Designing a helical minibinder for a bacterial Smg homolog

A phenylalanine sits just past a glycine, in a short loop at the edge of an otherwise helical site. That site belongs to our target, a bacterial protein Smg homolog, and it mixes hydrophobic side chains with charged ones. No assay stands behind what follows: the structures and every change in binding are a model's predictions.

The target sequence, which may be one domain of the protein: MYQRVMAIIGIISDYLADEIDLFEQEEEIVDDLVSLGFDFPEIETAFGWIANLSQGKELNLNLLDLEPESDFQRHFSFEERQLLSTEARSWLSKLRQMDIVDQVAVEDIFDQAMVLAGMNMIGLEDIKVIATMVIVVGRLDPTVRERFLDFLDNDQEIVFH

The starting minibinder, 92 residues long: MSEDDLDDEMQTLMIKLIIEILLLFADDDDDDDDVKEDKRFLRRLFRAVAVLMVRFEDHPDDEEVREEVREELEELWEEFEEFVERVRRRNR

Modelled complex:
């Protein structure tokens, strides 16, 4: 189930790369995804997650669950943060340690990963895709985007047969 | 390789394709015909992998489906490797 949502995000990312307004072409994209065999619930999950990225961070749990006067600062408990695999946490730390992204961006990636995965364990491969979507689609500083993509390109191993 | 690696190989190819698509997203030159062709190729390839994933997950115990997925995935891997080689030649 979670992997199907990730595949949908991959397909939608191609439309976003062409600067297509997801809301103007939603019916065409949904029809496309249904033709590939995806169900409406997982399609809605993917669209909801991506739409909130495009709104520039208002997707995090502060806006979804809480009133401003309550001023809740705890959106993910320590236990919920343990849903990242050791490899995924290590990779996120590497982004910070090498100054690829700042601490705010790392926290955004973590928050969006928690929203997308729910109760599922988030692996190394998953966190790489989630981070890329947050950095590229979330409309962060173009300089940060370029630096991140250069890092990602150098970090990838190419498997030849 | 064992059948246990089939799922891993599908996920790995998906990740590599998503990353290549997103790298093209950062390209500011929309007039480039090579960029347009690369986007079309990657879109087709990723969608083919997605279809295989859906079929594989919908039929977890079907040996015939598993064999079909393996054969098709190997072809998709070859296409991806040819794409990577083509792009690297272009950049030199």
């Amino acid at each position: 189930m979670y992997q199907r949502v990730m595949a949908i995000i991959g397909i939608i990312s191609d439309y976003l790369a062409d600067e297509i307004d997801l809301f103007e072409q939603e019916e065409e994209i949904v029809d496309d995804l249904v033709s590939l065999g995806f169900d409406f619930p997982e399609i809605e999950t993917a669209f909801g997650w991506i739409a909130n990225l495009s709104q520039g961070k208002e997707l995090n749990l502060n806006l979804l669950d809480l009133e401003p006067e309550s001023d809740f600062q705890r959106h993910f408990s320590f236990e919920e943060r343990q849903l990242l695999s050791t490899e995924a946490r290590s990779w996120l730390s590497k982004l910070r340690q090498m100054d690829i992204v700042d601490q705010v961006a790392v926290e955004d990636i973590f928050d969006q990963a928690m929203v997308l995965a729910g109760m599922n364990m988030i692996g190394l491969e998953d966190i790489k895709v989630i981070a890329t979507m947050v950095i590229v689609v979330g409309r962060l500083d173009p300089t940060v985007r370029e630096r991140f993509l250069d890092f990602l390109d150098n970090d990838q191993e190419i498997v030849f047969h | 390789m064992s059948e246990d690696d089939l799922d891993d190989e599908m996920q790995t190819l998906m990740i590599k394709l998503i990353i290549e698509i997103l790298l093209l997203f950062a390209d500011d030159d929309d007039d480039d015909d090579d960029v347009k062709e690369d986007k079309r190729f990657l879109r087709r390839l990723f969608r083919a992998v997605a279809v295989l994933m859906v079929r594989f997950e919908d039929h977890p115990d079907d040996e015939e489906v598993r064999e079909e997925v393996r054969e098709e995935l190997e072809e998709l891997w070859e296409e991806f490797e040819e794409f990577v080689e083509r792009v690297r030649r272009r950049n030199r």

Each trial mutates the binder and compares it with the incumbent, the best design so far. The first incumbent is the starting design, which the model cannot place reliably on the target.

The first trial, M14W in the binder's first helix, is predicted to weaken binding. A flexible methionine becomes a large, rigid tryptophan, but neither version has a dependable position on the target, so contacts cannot explain the loss.

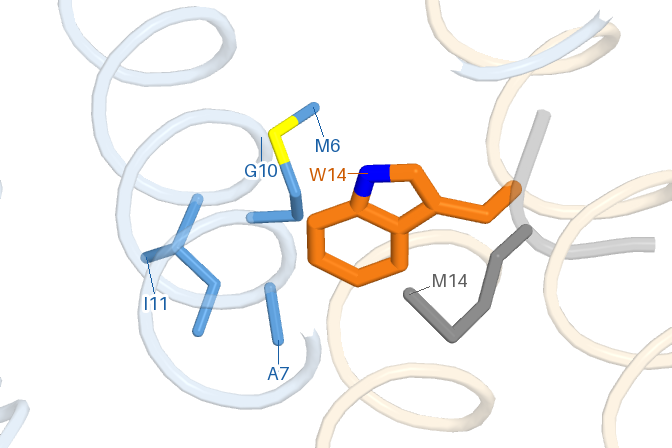
M14W near target M6, A7, G10 and I11, with the old side chain gray, the new one orange and target residues blue. The close-ups each come from a single predicted structure, whose polar contacts are dashed; the discussion ignores those that don't recur across predictions.

K16R, also in the first helix, leaves computed binding about level. The arginine keeps the positive charge and hydrogen-bonds to target Q156, where the lysine had no trustworthy placement. That brings no clear advantage, and the lysine stays.

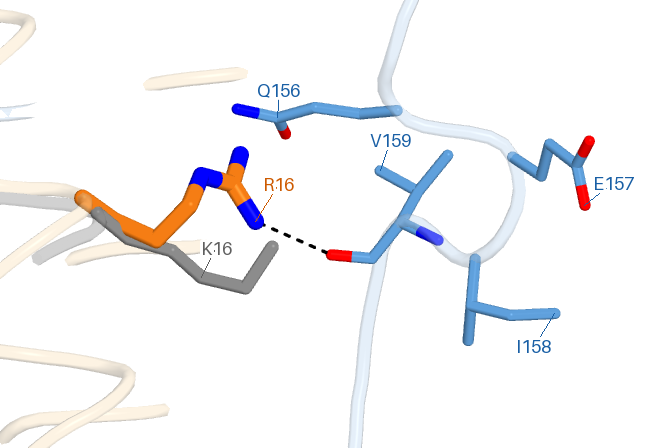
K16R with target Q156, E157, I158 and V159.

R43W, in the second helix, gives a poorer predicted binder. It trades a charged side chain for an aromatic one, but the complex is uncertain before and after, leaving the cause open.

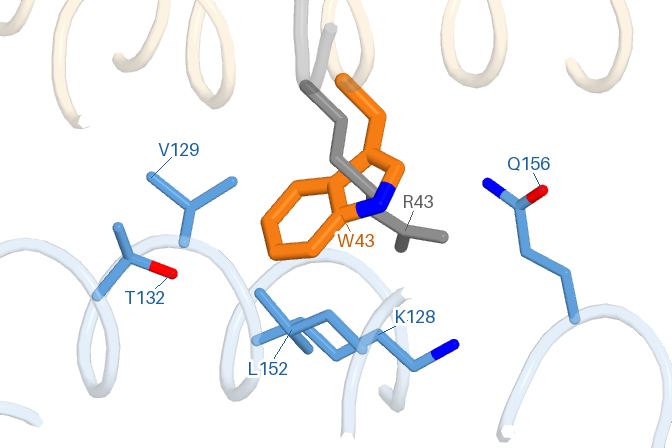
R43W with target K128, V129, T132, L152 and Q156, the old binder laid onto the new pose.

With E81M, in the third helix, computed binding goes down. Replacing an acid with a hydrophobic side chain does nothing to settle the binder on the target, and there are no reliable contacts to interpret.

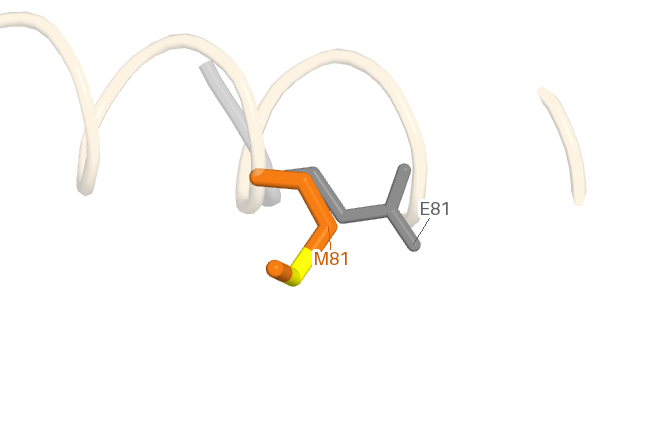
E81M, with the old binder laid onto the new pose and no target residue near enough to draw.

T12S and E57D together are predicted to strengthen binding. Both trim a side chain while keeping its polar group, and the binder now has a credible placement. S12, in the first helix, grazes target E125, while D57, in the second, lightly contacts target R4, whose charge complements its own. Neither mutation is tested alone, so they share the credit, and both enter the new incumbent.

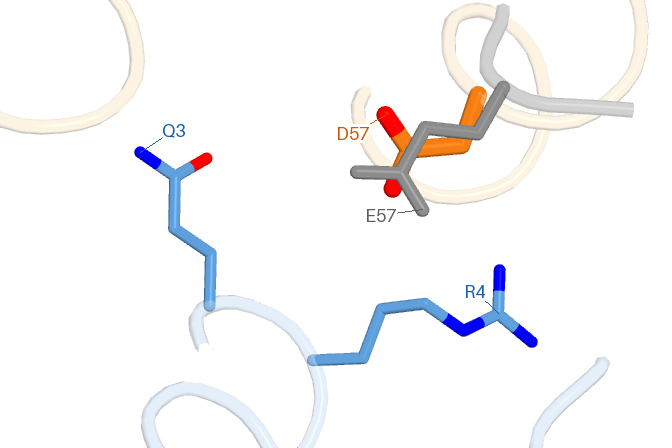
E57D with target Q3 and R4.

K16R is tried again on this background, and predicted binding hardly moves. The lysine only brushes target Q156, whereas the arginine hydrogen-bonds to the backbone of target E157. Binder I19, A26 and W77 also gain packing against target V129, L149 and H161, respectively. Added contacts need not add up to a better design, and K16 remains.

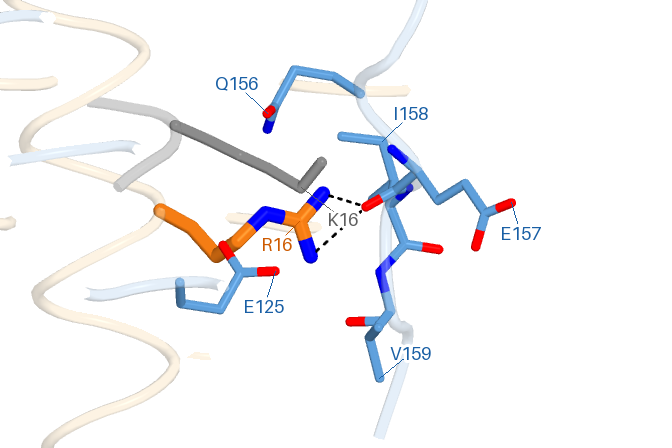
K16R with target E125 and the stretch from Q156 to V159.

The pair V54E and E81V is predicted to weaken binding sharply. In the incumbent, V54 of the second helix rests against target R4 and the loop residues G37 and F38, the phenylalanine we began with. E81 just skims target H161. With both changed, the binder loses its reliable placement. Pressing a charge against the phenylalanine is a plausible cause, though the effect of E81V cannot be separated out.

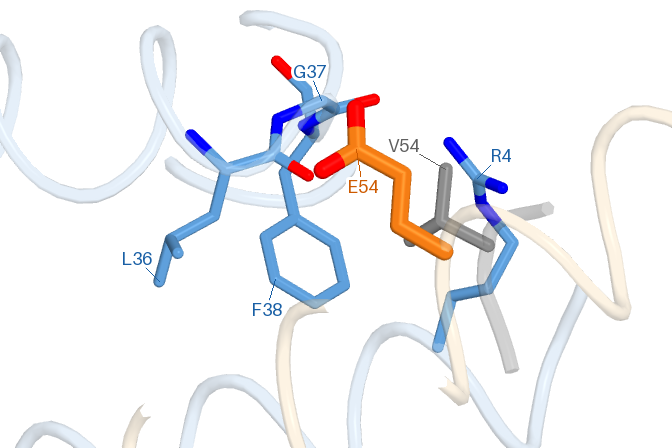
V54E with target R4, L36, G37 and F38, the variant laid onto the earlier design's pose.

V84S, in the third helix, makes no real difference to computed binding. Neither valine nor serine keeps a lasting contact with the target, which may be why the change in polarity matters so little. The incumbent stands.

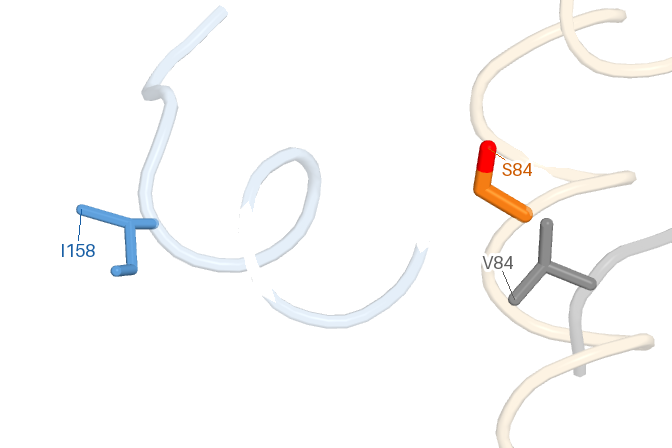
V84S with target I158.

I15L, in the first helix, yields a far better predicted binder. The isoleucine lies against target E125 and V129, and the leucine keeps both while also reaching D126. Nearby, binder K16 forms a salt bridge with target E125, and binder I19 gains packing against target K128 and V129. Leucine is the same size as isoleucine but branches farther from the backbone and suits helices better, so it may let this stretch seat more snugly. L15 joins the incumbent.

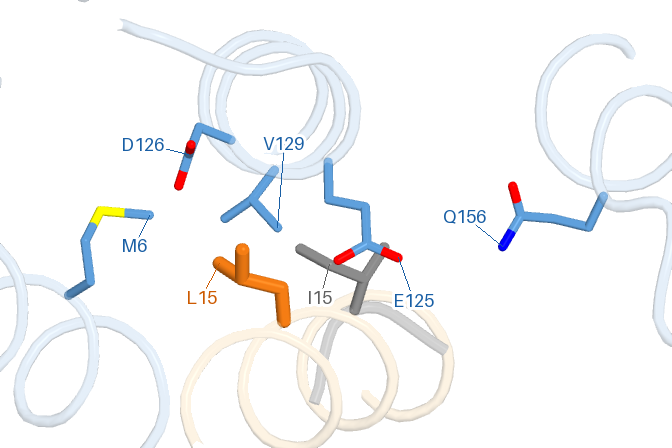
I15L with target M6, E125, D126, V129 and Q156.

After F46Y, in the second helix, computed binding is essentially unchanged. Either ring lies across target A7, G10 and I11, and the tyrosine hydroxyl adds a hydrogen bond to the A7 backbone. That bond may only repay the cost of taking the hydroxyl out of water. F46 is retained.

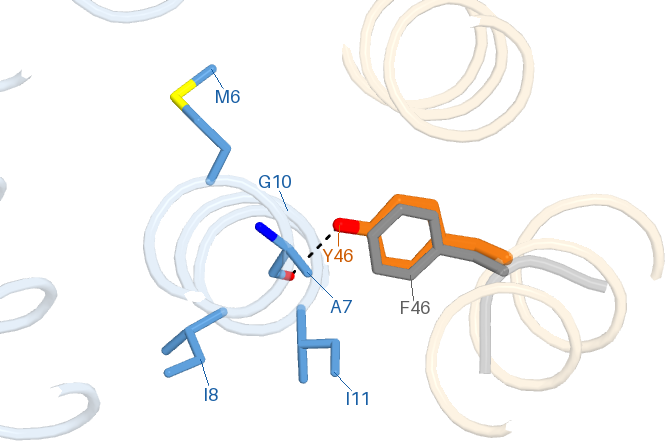
F46Y with target M6, A7, I8, G10 and I11.

Next door, R47D sends computed binding steeply down. The arginine forms a salt bridge with target D32 and leans on target L36, while the aspartate variant cannot be placed with confidence. A short, negative side chain would give up both interactions and could repel D32. The mutation is dropped.

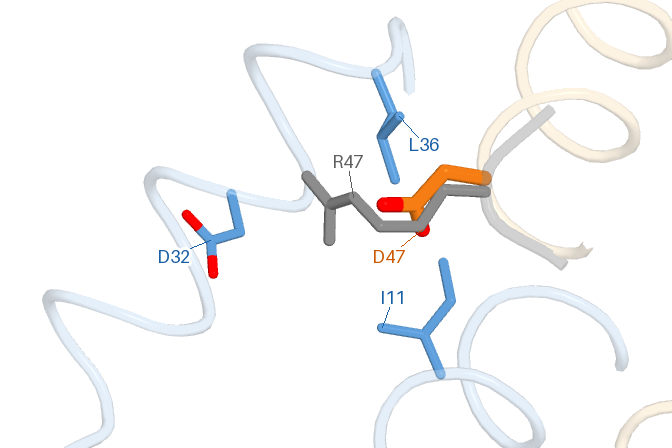
R47D with target I11, D32 and L36.

F25L, in the first helix, is about as good a predicted binder as the incumbent. The smaller leucine still meets target L16 and A17 but no longer reaches V136. Binder I21 gains contact with target S13, while binder M53 loses it with target Q3. The ring seems dispensable here, but removing it earns nothing, so F25 stays.

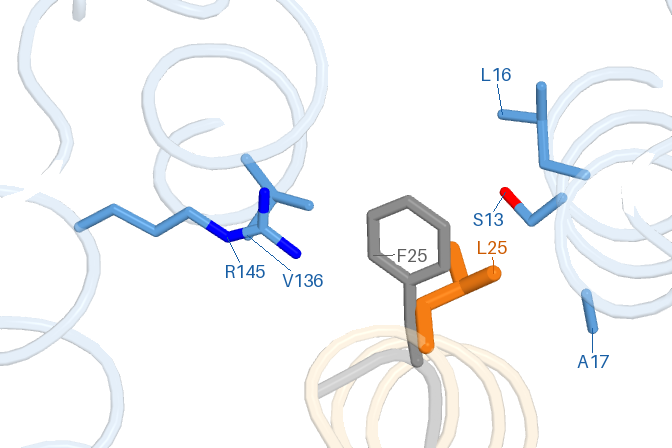
F25L with target S13, L16, A17, V136 and R145.

R47H makes a much poorer predicted binder. The salt bridge to target D32 disappears, and the histidine makes only glancing contact with target I11, D14 and L36. Binder A50 and M53 also lose their packing against target F38 and Q3, respectively. Histidine is shorter than arginine and mostly neutral, so charge repulsion need not be involved. Both substitutions at 47 suggest that it needs reach and positive charge, and R47 is kept.

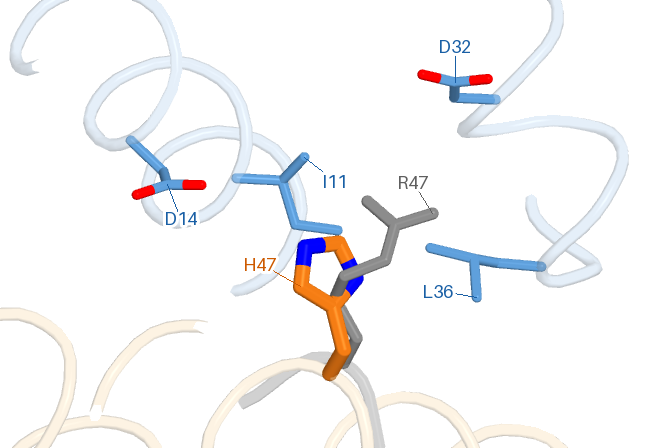
R47H with target I11, D14, D32 and L36.

With I19L, in the first helix, computed binding goes up. The isoleucine contacts target K128, V129, L152 and Q156, whereas the leucine settles against T132 instead, and binder L23 loses contact with target D153. The shrinking set of contacts does not explain the gain, although leucine's preference for helices may help. L19 is carried forward.

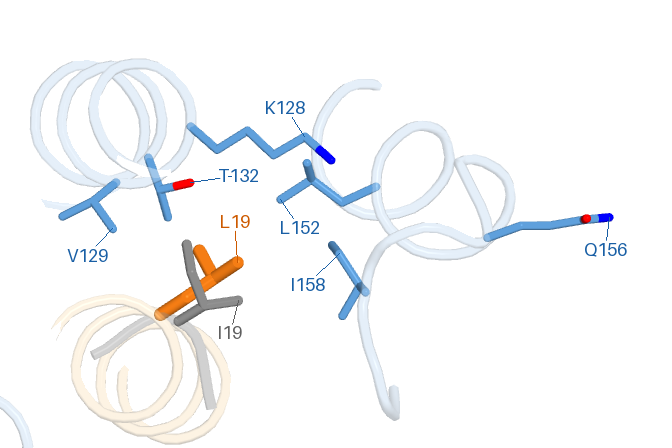
I19L with target K128, V129, T132, L152, Q156 and I158.

F46R is predicted to strengthen binding. The phenylalanine covers target A7, G10 and I11. The arginine gives up A7 but still lies along I11, hydrogen-bonds to the G10 backbone and forms a salt bridge with target D14. Binder R47 picks up packing against target L36, while binder M14 loses it with target M6. Since tyrosine's backbone hydrogen bond brought no gain, the charge pair is the likelier source of this one. R46 goes into the incumbent.

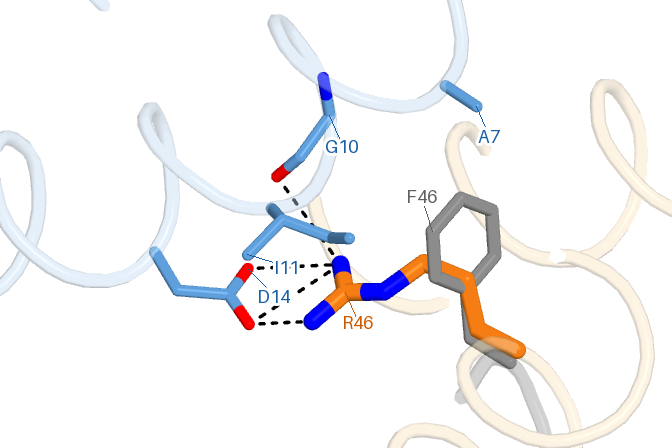
F46R with target A7, G10, I11 and D14.

D7L, in the first helix, has no appreciable effect on predicted binding. Aspartate and leucine alike only graze target Q3, so the position seems too peripheral for its chemistry to count. D7 stays.

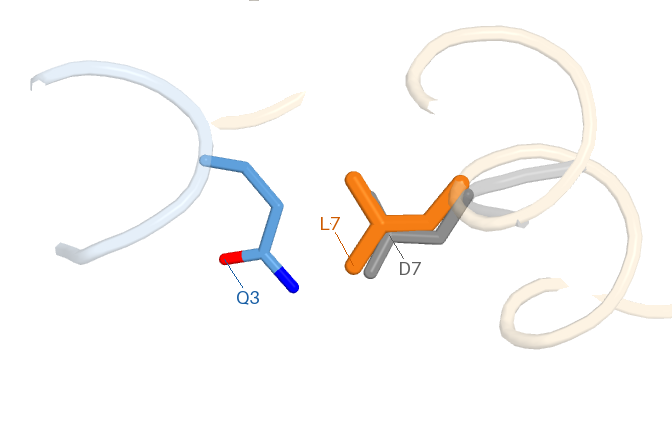
D7L with target Q3.

The best design overall carries T12S, I15L, I19L, F46R and E57D. It is a far better predicted binder than the start, and its interface is modelled with confidence.

Its sequence: MSEDDLDDEMQSLMLKLILEILLLFADDDDDDDDVKEDKRFLRRLRRAVAVLMVRFDDHPDDEEVREEVREELEELWEEFEEFVERVRRRNR

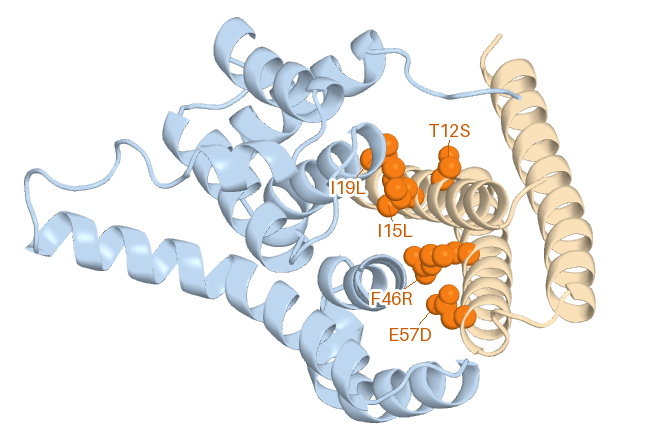
The final complex, with the target pale blue, the binder pale orange and side chains that differ from the start as orange spheres.

The predictions favor a binder that brings two helices to this target, with hydrophobic side chains flanked by matched charges. On the first helix, leucine is preferred to isoleucine at 15, against target E125, D126 and V129, and at 19, against T132. Binder I18, L22 and A26 extend that surface over target V129, M133, V136 and L149, though these positions go untested. Binder S12 and K16 supply polar partners for target E125.

On the second helix, the predictions favor arginine at 46, which joins binder R43 in pairing with target D14, and arginine at 47, facing target D32. Small hydrophobic residues, binder A50 and V54, meet target F38, and binder D57 forms a salt bridge with target R4.

The computed results argue against shortening and neutralizing or reversing the charge at 47 and, less certainly, against putting an acid at 54 beside the phenylalanine loop. The swaps tried at outlying positions 7 and 84 offer little, and an extra backbone hydrogen bond is no promise of tighter predicted binding.